Designing a minibinder for a Dyadobacter DUF1579 domain-containing protein

The target is a DUF1579 domain-containing protein from Dyadobacter.

Target sequence: MTLTWTTSLGGREYRIFRGKLIAGLFKTSVWKGDGYGELNGYMITFKPKGFWQSETIIFDIEGKRELGSITYKFWKQRAEIKYEGEIYHFRYTSWTHQSWEVTKDNDFANFKSTGFWKNKGDVYSEGLSGAVVLSAFYTHQHFTRINASAAV

Starting binder sequence: DPEEETLSAFESLLNNSSDDEIRRVLAETGAVASFAYYSALRALDNGDDGAWASLRRRLKKYGVKERLLDMALAEAAKDQ

Modelled complex:
């Protein structure tokens, strides 16, 4: 499955397309890191947790039912995404962080940002739910946010 | 082997690129965080405080924040 995406400058809003059709969207708050996404019939929210924001909880659309979590290894720029009892592994596939992947066994999604402003890109995915694909977008945006904060 | 990939990519950048290209790439803080961490870990494993001090000074010259570099060393020391 191939999707394309566009984002606002700074990566706070993503529009996700299958060809010319809108397949989903993804939004984050720059200050609190809360997120909302929908893709391929999955609708989920993201809430950072803990003093160091080393974990994010994945909730249903109403923010009530916990569906999973994301845990981060900042210095290695890696994460684990837990969703519906399965564990997926996030890593960057380029040293410039312009491409990343999420994988479990033979199931995967490969993400690549393109364009001069890195405000568009694609994802090629096989075997992953929309929720896991959204979680990989969130994870990339989370690293973008915390990396910018660490630079100050 | 993500540690070796990170170290190799940045060492090649630092050794083979113009100052302007180095500054541009190092402005992407996420990429440099892993490099600083793995370099500190290697320096601690080798007992080579001079290598770390030299690298820290050079990265600072290119605009990498001292706080990030000091935190990378502290974290590598915990993981040693």
């Amino acid at each position: 499955m191939t999707l394309t995406w566009t984002t606002s400058l700074g990566g706070r809003e993503y529009r996700i397309f299958r060809g010319k059709l809108i397949a989903g969207l993804f939004k984050t708050s720059v200050w609190k890191g809360d997120g909302y996404g929908e893709l391929n019939g999955y609708m989920i929210t993201f809430k950072p947790k803990g003093f160091w924001q080393s974990e994010t909880i994945i909730f249903d659309i109403e923010g009530k039912r916990e569906l999973g979590s994301i845990t981060y290894k900042f210095w290695k720029q890696r994460a684990e995404i837990k969703y519906e009892g399965e564990i997926y592994h996030f890593r960057y596939t380029s040293w410039t962080h312009q491409s990343w992947e999420v994988t479990k066994d033979n199931d995967f999604a490969n993400f690549k940002s393109t364009g001069f402003w890195k405000n568009k890109g694609d994802v090629y995915s096989e075997g992953l739910s929309g929720a896991v694909v959204l979680s990989a977008f969130y994870t990339h945006q989370h690293f973008t946010r915390i990396n910018a904060s660490a630079a100050v | 082997d993500p540690e070796e990939e990170t170290l190799s990519a940045f060492e090649s950048l630092l050794n083979n690129s113009s100052d302007d290209e180095i500054r541009r790439v190092l402005a992407e803080t996420g990429a440099v965080a892993s490099f600083a961490y793995y370099s500190a870990l290697r320096a601690l494993d080798n007992g080579d405080d001079g290598a770390w001090a030299s690298l820290r000074r050079r990265l600072k010259k290119y605009g990498v924040k001292e706080r990030l570099l000091d935190m990378a060393l502290a974290e590598a020391a915990k993981d040693q």

All structures and outcomes here come from computational prediction, and none has been measured.

Problem: True or false: relative to the starting binder, F10E/L68A would favor predicted binding.

Solution: False; it would disfavor it. Binder F10, in helix 1, lies against target W95, and L68, in helix 5, against target F74 and W75. The glutamate finds no steady partner, the alanine meets target V152 instead, and the pose shifts. New polar contacts form, but binder S34 loses its hydrogen bond to the target backbone. Lost hydrophobic cover is the likely cost, and the starting binder remains the running best.

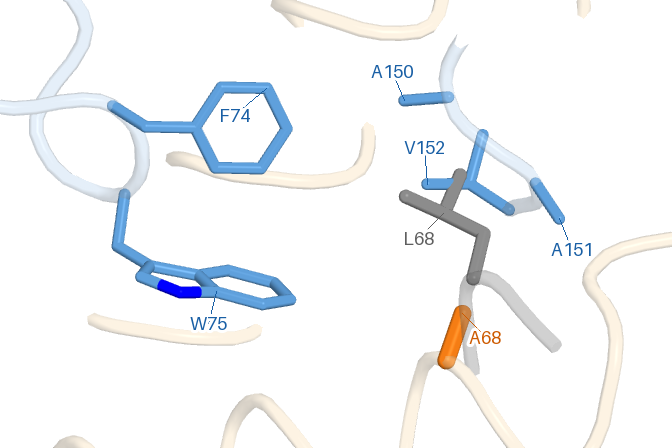
L68A near target F74, W75 and A150 to V152, with the old side chain gray, the new one orange and target residues blue. Each close-up shows one of several predicted models, with close polar atoms joined by dashes; the description keeps to bonds found in a majority of the models.

Problem: Tell me plainly whether S34A/A72V helps or harms predicted binding.

Solution: It harms it greatly. Binder S34, in helix 3, hydrogen-bonds to the backbone of target W75, while A72, in helix 5, rests against that tryptophan. The new design cannot be placed on the target with confidence. Removing the hydroxyl, crowding the ring with valine, or both could be responsible.

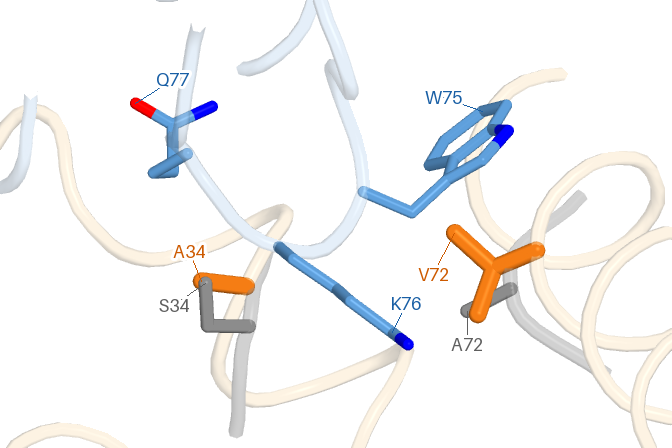
S34A/A72V near target W75, K76 and Q77.

Problem: Is V25N/E75V harmful or helpful in the prediction?

Solution: Harmful, apparently. Binder V25, in helix 2, touches target W95, and the polar asparagine does not hold that contact. At binder position 75, in helix 5, valine still meets target W75. The lost nonpolar contact is a plausible cause, though the substitutions are not separated.

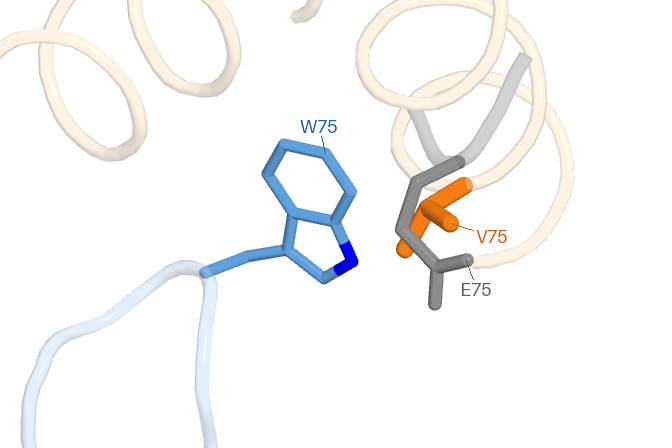
E75V beside target W75.

Problem: True or false: relative to the running best, E28M would favor predicted binding.

Solution: False; it would be about the same. Binder E28, in helix 2, forms a salt bridge with target K118, which methionine only grazes. The charge pair seems to add little, as is common where water competes for the charges. The substitution is not kept.

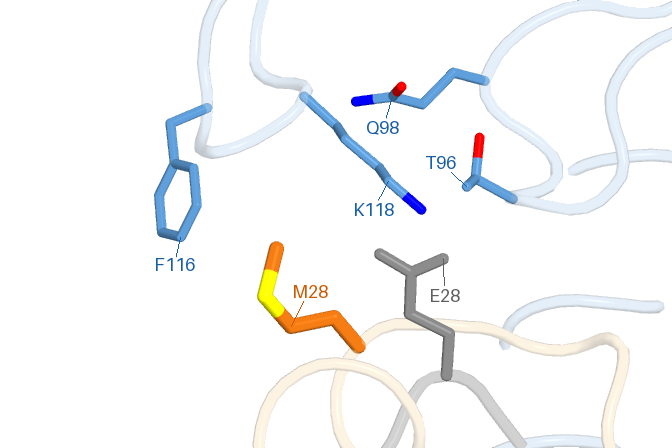
E28M near target T96, Q98, F116 and K118.

Problem: Does A31G/E75Q help or harm predicted binding?

Solution: It helps, and this design becomes the running best. Binder position 31, early in helix 3, only brushes target W95 and H97 before and after, and Q75 lies against target W75 as the glutamate did. Glycine may let the backbone settle closer, or a neutral amide may suit the ring better, but the contacts do not say.

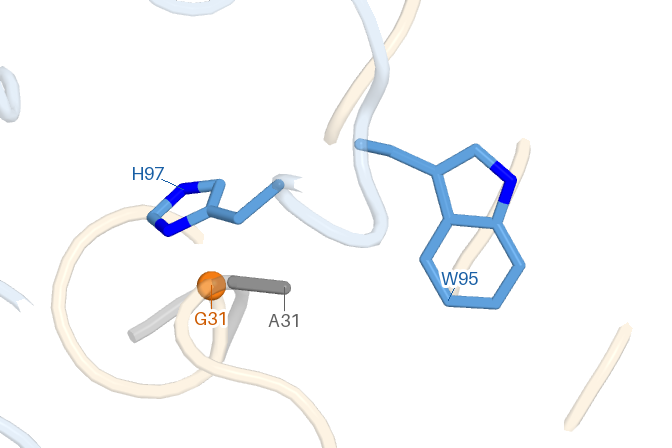
A31G near target W95 and H97.

Problem: Is A33P harmful or helpful to modelled binding?

Solution: Helpful, apparently, and it is carried forward. In binder helix 3, proline meets target F74 and W75 just as alanine did. Its compact ring may fit these aromatics more snugly, and proline is often comfortable in a helix's first turn, where it can stiffen the backbone.

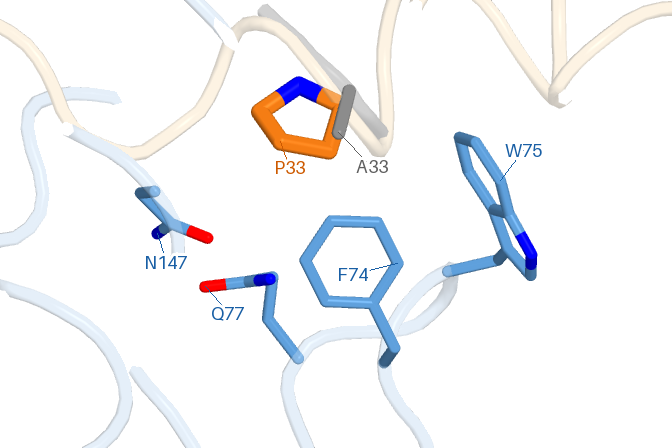
A33P near target F74, W75, Q77 and N147.

Problem: True or false: relative to the running best, P33L/L68I would favor predicted binding.

Solution: False; it would strongly disfavor it. Binder L33 keeps target F74 and W75 and also reaches N147, but the backbone of binder G30 loses its hydrogen bond to that asparagine. Binder I68 retains target W75 and A150 while letting go of F74. Both changes preserve hydrophobicity, so shape is the likelier trouble.

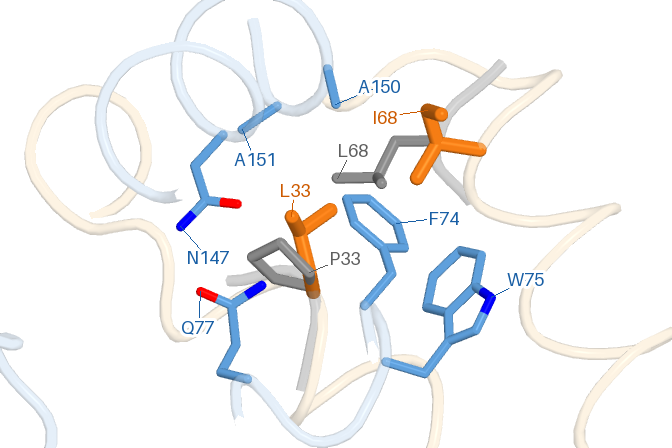
P33L/L68I near target F74, W75, N147 and A150.

Problem: Tell me plainly whether L68Y helps or harms predicted binding.

Solution: It harms it. Tyrosine at binder position 68 touches target F74, W75 and A150, as leucine does, so the contacts alone give no reason. A rigid ring with a polar tip may fit this nonpolar patch less well.

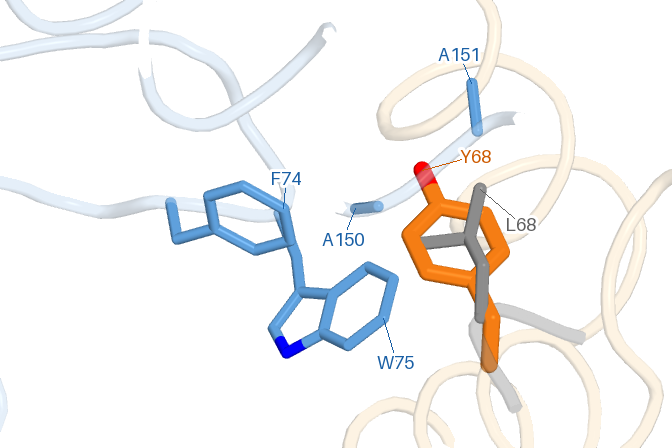
L68Y near target F74, W75, A150 and A151.

Problem: Is Y37K harmful or helpful in the prediction?

Solution: Very harmful, apparently. Binder Y37, in helix 3, spans target W75 and K76. Lysine keeps only W75, and a new contact between binder T29 and target T96 does not compensate. The broad ring probably matters, and a positive charge may also be unwelcome beside K76.

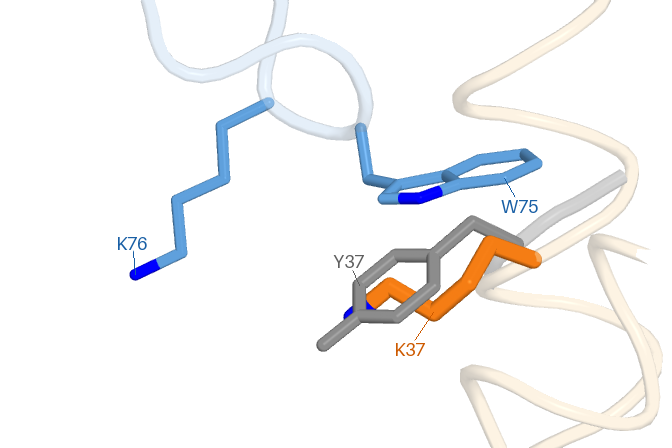
Y37K beside target W75 and K76.

Problem: True or false: relative to the running best, Y37D/L68I would favor predicted binding.

Solution: False; it would disfavor it sharply, and no reliable pose emerges. Aspartate could in principle pair with target K76, but it lacks the surface that binder Y37 lays over W75 and K76. That fits a need for the ring, although L68I, which alters another binder contact with W75, may share the blame.

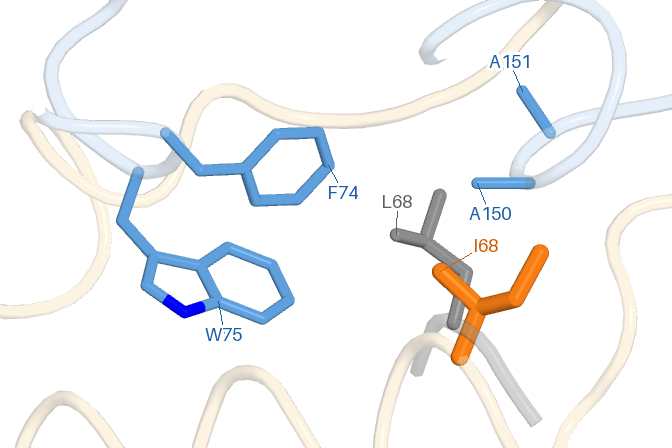
L68I near target F74, W75, A150 and A151, with the variant laid onto the earlier design's pose.

Problem: Does G31K help or harm predicted binding?

Solution: It harms it greatly. Binder G31 scarcely meets target W95 and H97, whereas lysine presses against both. More contact is not always a better fit: the long, charged side chain probably intrudes where the binder's backbone needs to come close.

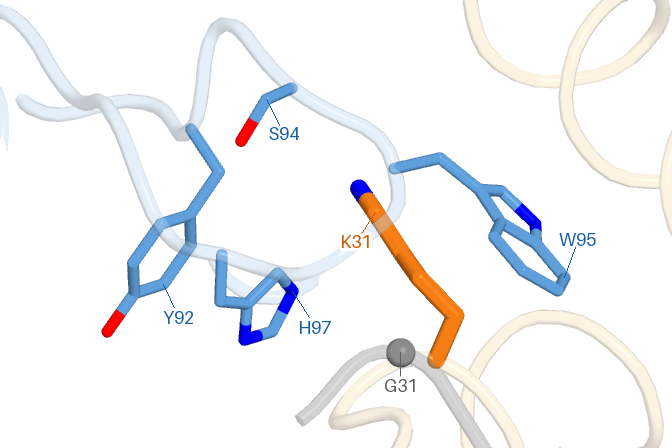
G31K near target Y92, S94, W95 and H97.

Problem: Is Q75Y harmful or helpful to modelled binding?

Solution: Very harmful, apparently. Glutamine and tyrosine at binder position 75 both lie against target W75, so the partner is unchanged. One might expect two aromatic rings to pair well, but the extra bulk may not fit beside the other binder residues around this tryptophan.

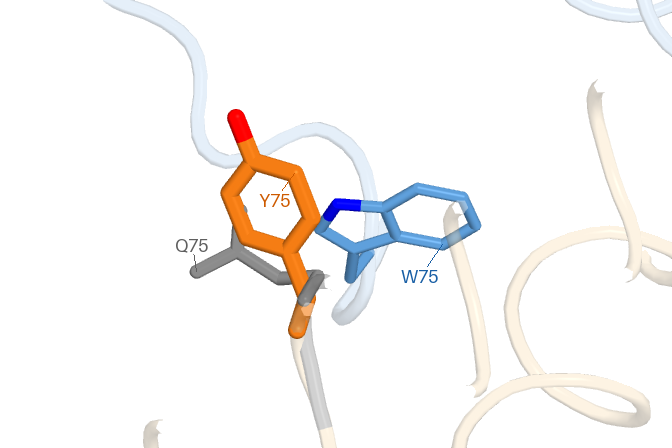
Q75Y beside target W75.

Problem: True or false: relative to the running best, F10L/K65R would favor predicted binding.

Solution: False; it would disfavor it. Binder L10 still touches target W95, though without an aromatic face. Binder K65, in a loop, lies along target A151 and V152 and makes a backbone-to-backbone hydrogen bond with A151. Arginine keeps the charge but only the V152 contact. Either change could account for the decline.

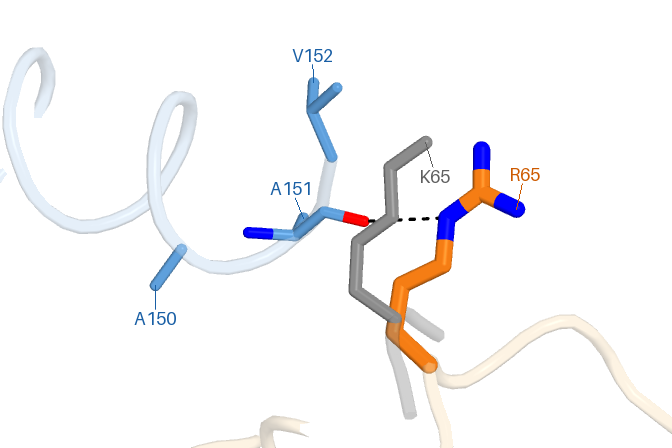
K65R near target A150, A151 and V152.

Problem: Tell me plainly whether F10Y/M71E helps or harms predicted binding.

Solution: It helps, giving a new running best. Binder Y10 keeps a ring against target W95, and E71, in helix 5, takes over methionine's contact with target W75. Binder T29 trades a hydrogen bond to the W95 backbone for close contact with target W95 and T96. More polar side chains may suit the interface's edges, but neither substitution can be credited alone.

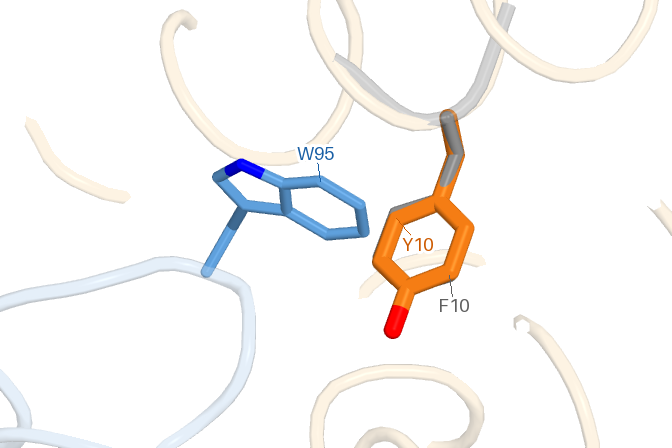
F10Y beside target W95.

Problem: Is A36V harmful or helpful in the prediction?

Solution: Helpful, apparently, and it is kept. Binder A36, in helix 3, has no steady target contact, and valine only skims target W75. Meanwhile, binder G31 gains a backbone-to-backbone hydrogen bond with target W95, and binder P33 slips off W75. The benefit may be indirect, with valine adjusting how the helix sits.

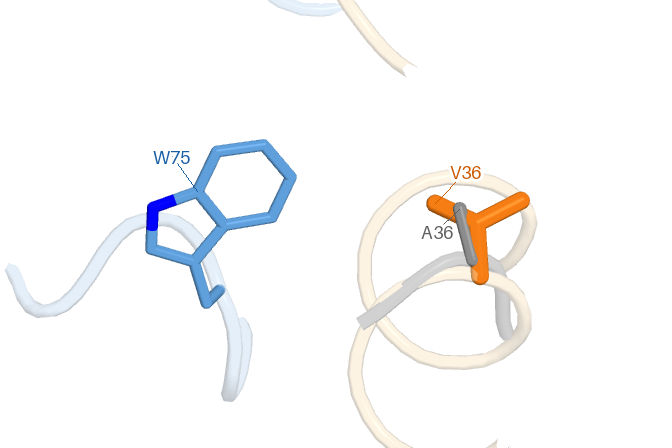
A36V near target W75.

Problem: True or false: relative to the running best, P33W would favor predicted binding.

Solution: False; it would disfavor it. Binder P33 now touches just target F74, while tryptophan adds W75, N147 and A150. Despite these and other gains, binder G30 loses its hydrogen bonds to target T96 and N147, and binder S34 loses its bond to target W75. As with leucine here, bulk seems to push the neighboring backbone away.

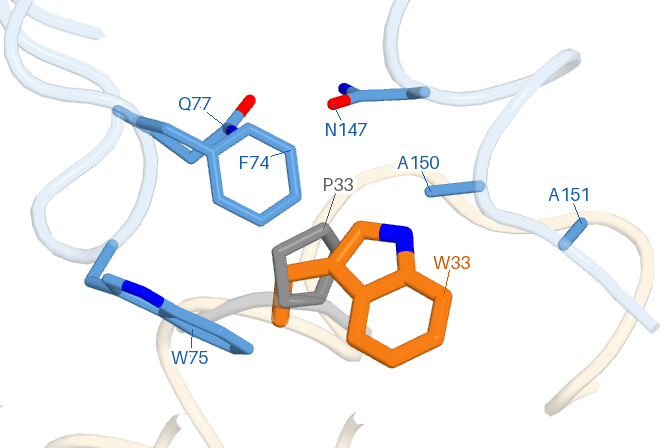
P33W near target F74, W75, N147 and A150.

Problem: Does T29I/Q75F help or harm predicted binding?

Solution: It harms it greatly. Binder I29, in the loop before helix 3, still meets target W95 and T96, and F75 still meets target W75. However, binder G30 and G31 lose their backbone bonds to target T96 and W95, and binder V25 leaves W95. Isoleucine may displace the loop, though the earlier Q75Y result makes phenylalanine suspect too.

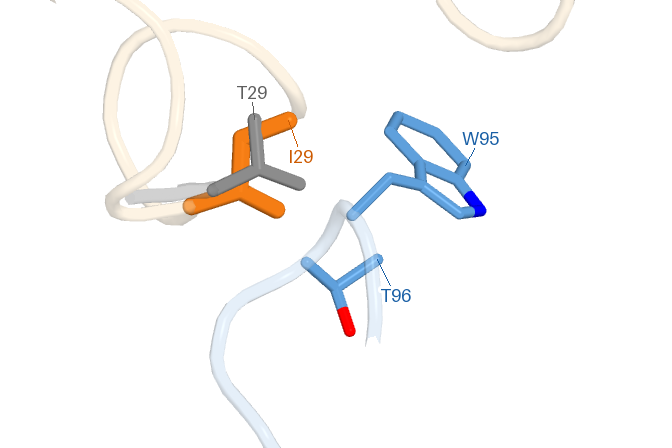
T29I beside target W95 and T96.

Problem: Is V25F harmful or helpful to modelled binding?

Solution: Harmful, apparently. Unlike binder V25, phenylalanine makes no lasting contact with target W95. Binder T29 also leaves W95, and the backbone bonds from binder G30 and G31 to target T96 and W95 disappear. Small gains in contact elsewhere do not offset this. Together with the asparagine design, this suggests that the position needs a side chain both compact and nonpolar.

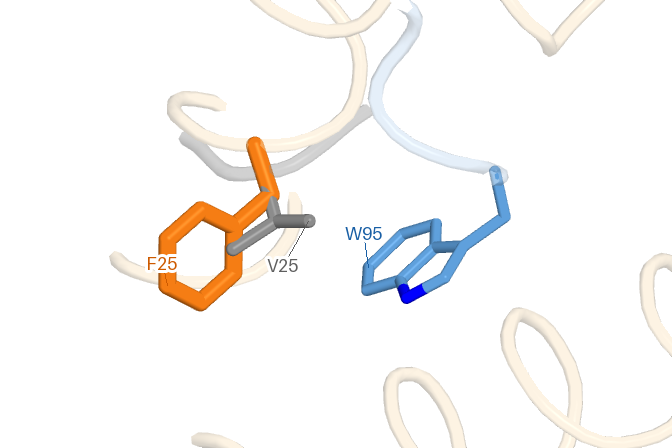
V25F near target W95.

The best design overall carries F10Y/A31G/A33P/A36V/M71E/E75Q. It has a confidently modelled interface and is predicted to bind far better than the starting binder.

Final binder sequence: DPEEETLSAYESLLNNSSDDEIRRVLAETGGVPSFVYYSALRALDNGDDGAWASLRRRLKKYGVKERLLDEALAQAAKDQ

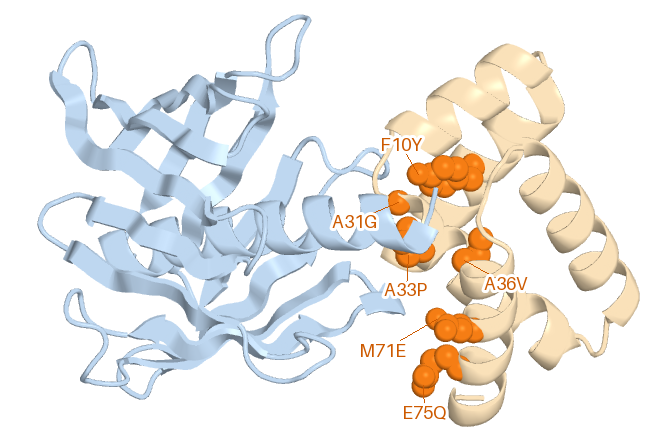
The final complex, with the target pale blue, the binder pale orange and side chains that differ from the start as orange spheres.

The predictions favor a binder that closely surrounds two target tryptophans, W75 and W95. Around W75 and its neighbors F74 and K76, they favor the binder's aromatic Y37, leucine at 68 and compact proline at 33, with V36 nearby. The best design also keeps S34 for its hydrogen bond and a small A72, and has polar E71 and Q75, though these were favored only in paired substitutions.

Around target W95, the predictions favor an aromatic ring at binder position 10 and a compact, nonpolar V25, alongside A9. Binder T29, G30 and G31 let the backbone approach and hydrogen-bond to target W95, T96, H97 and N147. Binder K65 holds the target's tail from S149 to V152, while the salt bridge from binder E28 appears dispensable.

The predictions disfavor bulky side chains at binder positions 25, 31 and 33, aromatic rings at 68 and 75, and a charged residue in place of Y37. Added side-chain contact tends to fare poorly when it costs the backbone its hydrogen bonds to the target.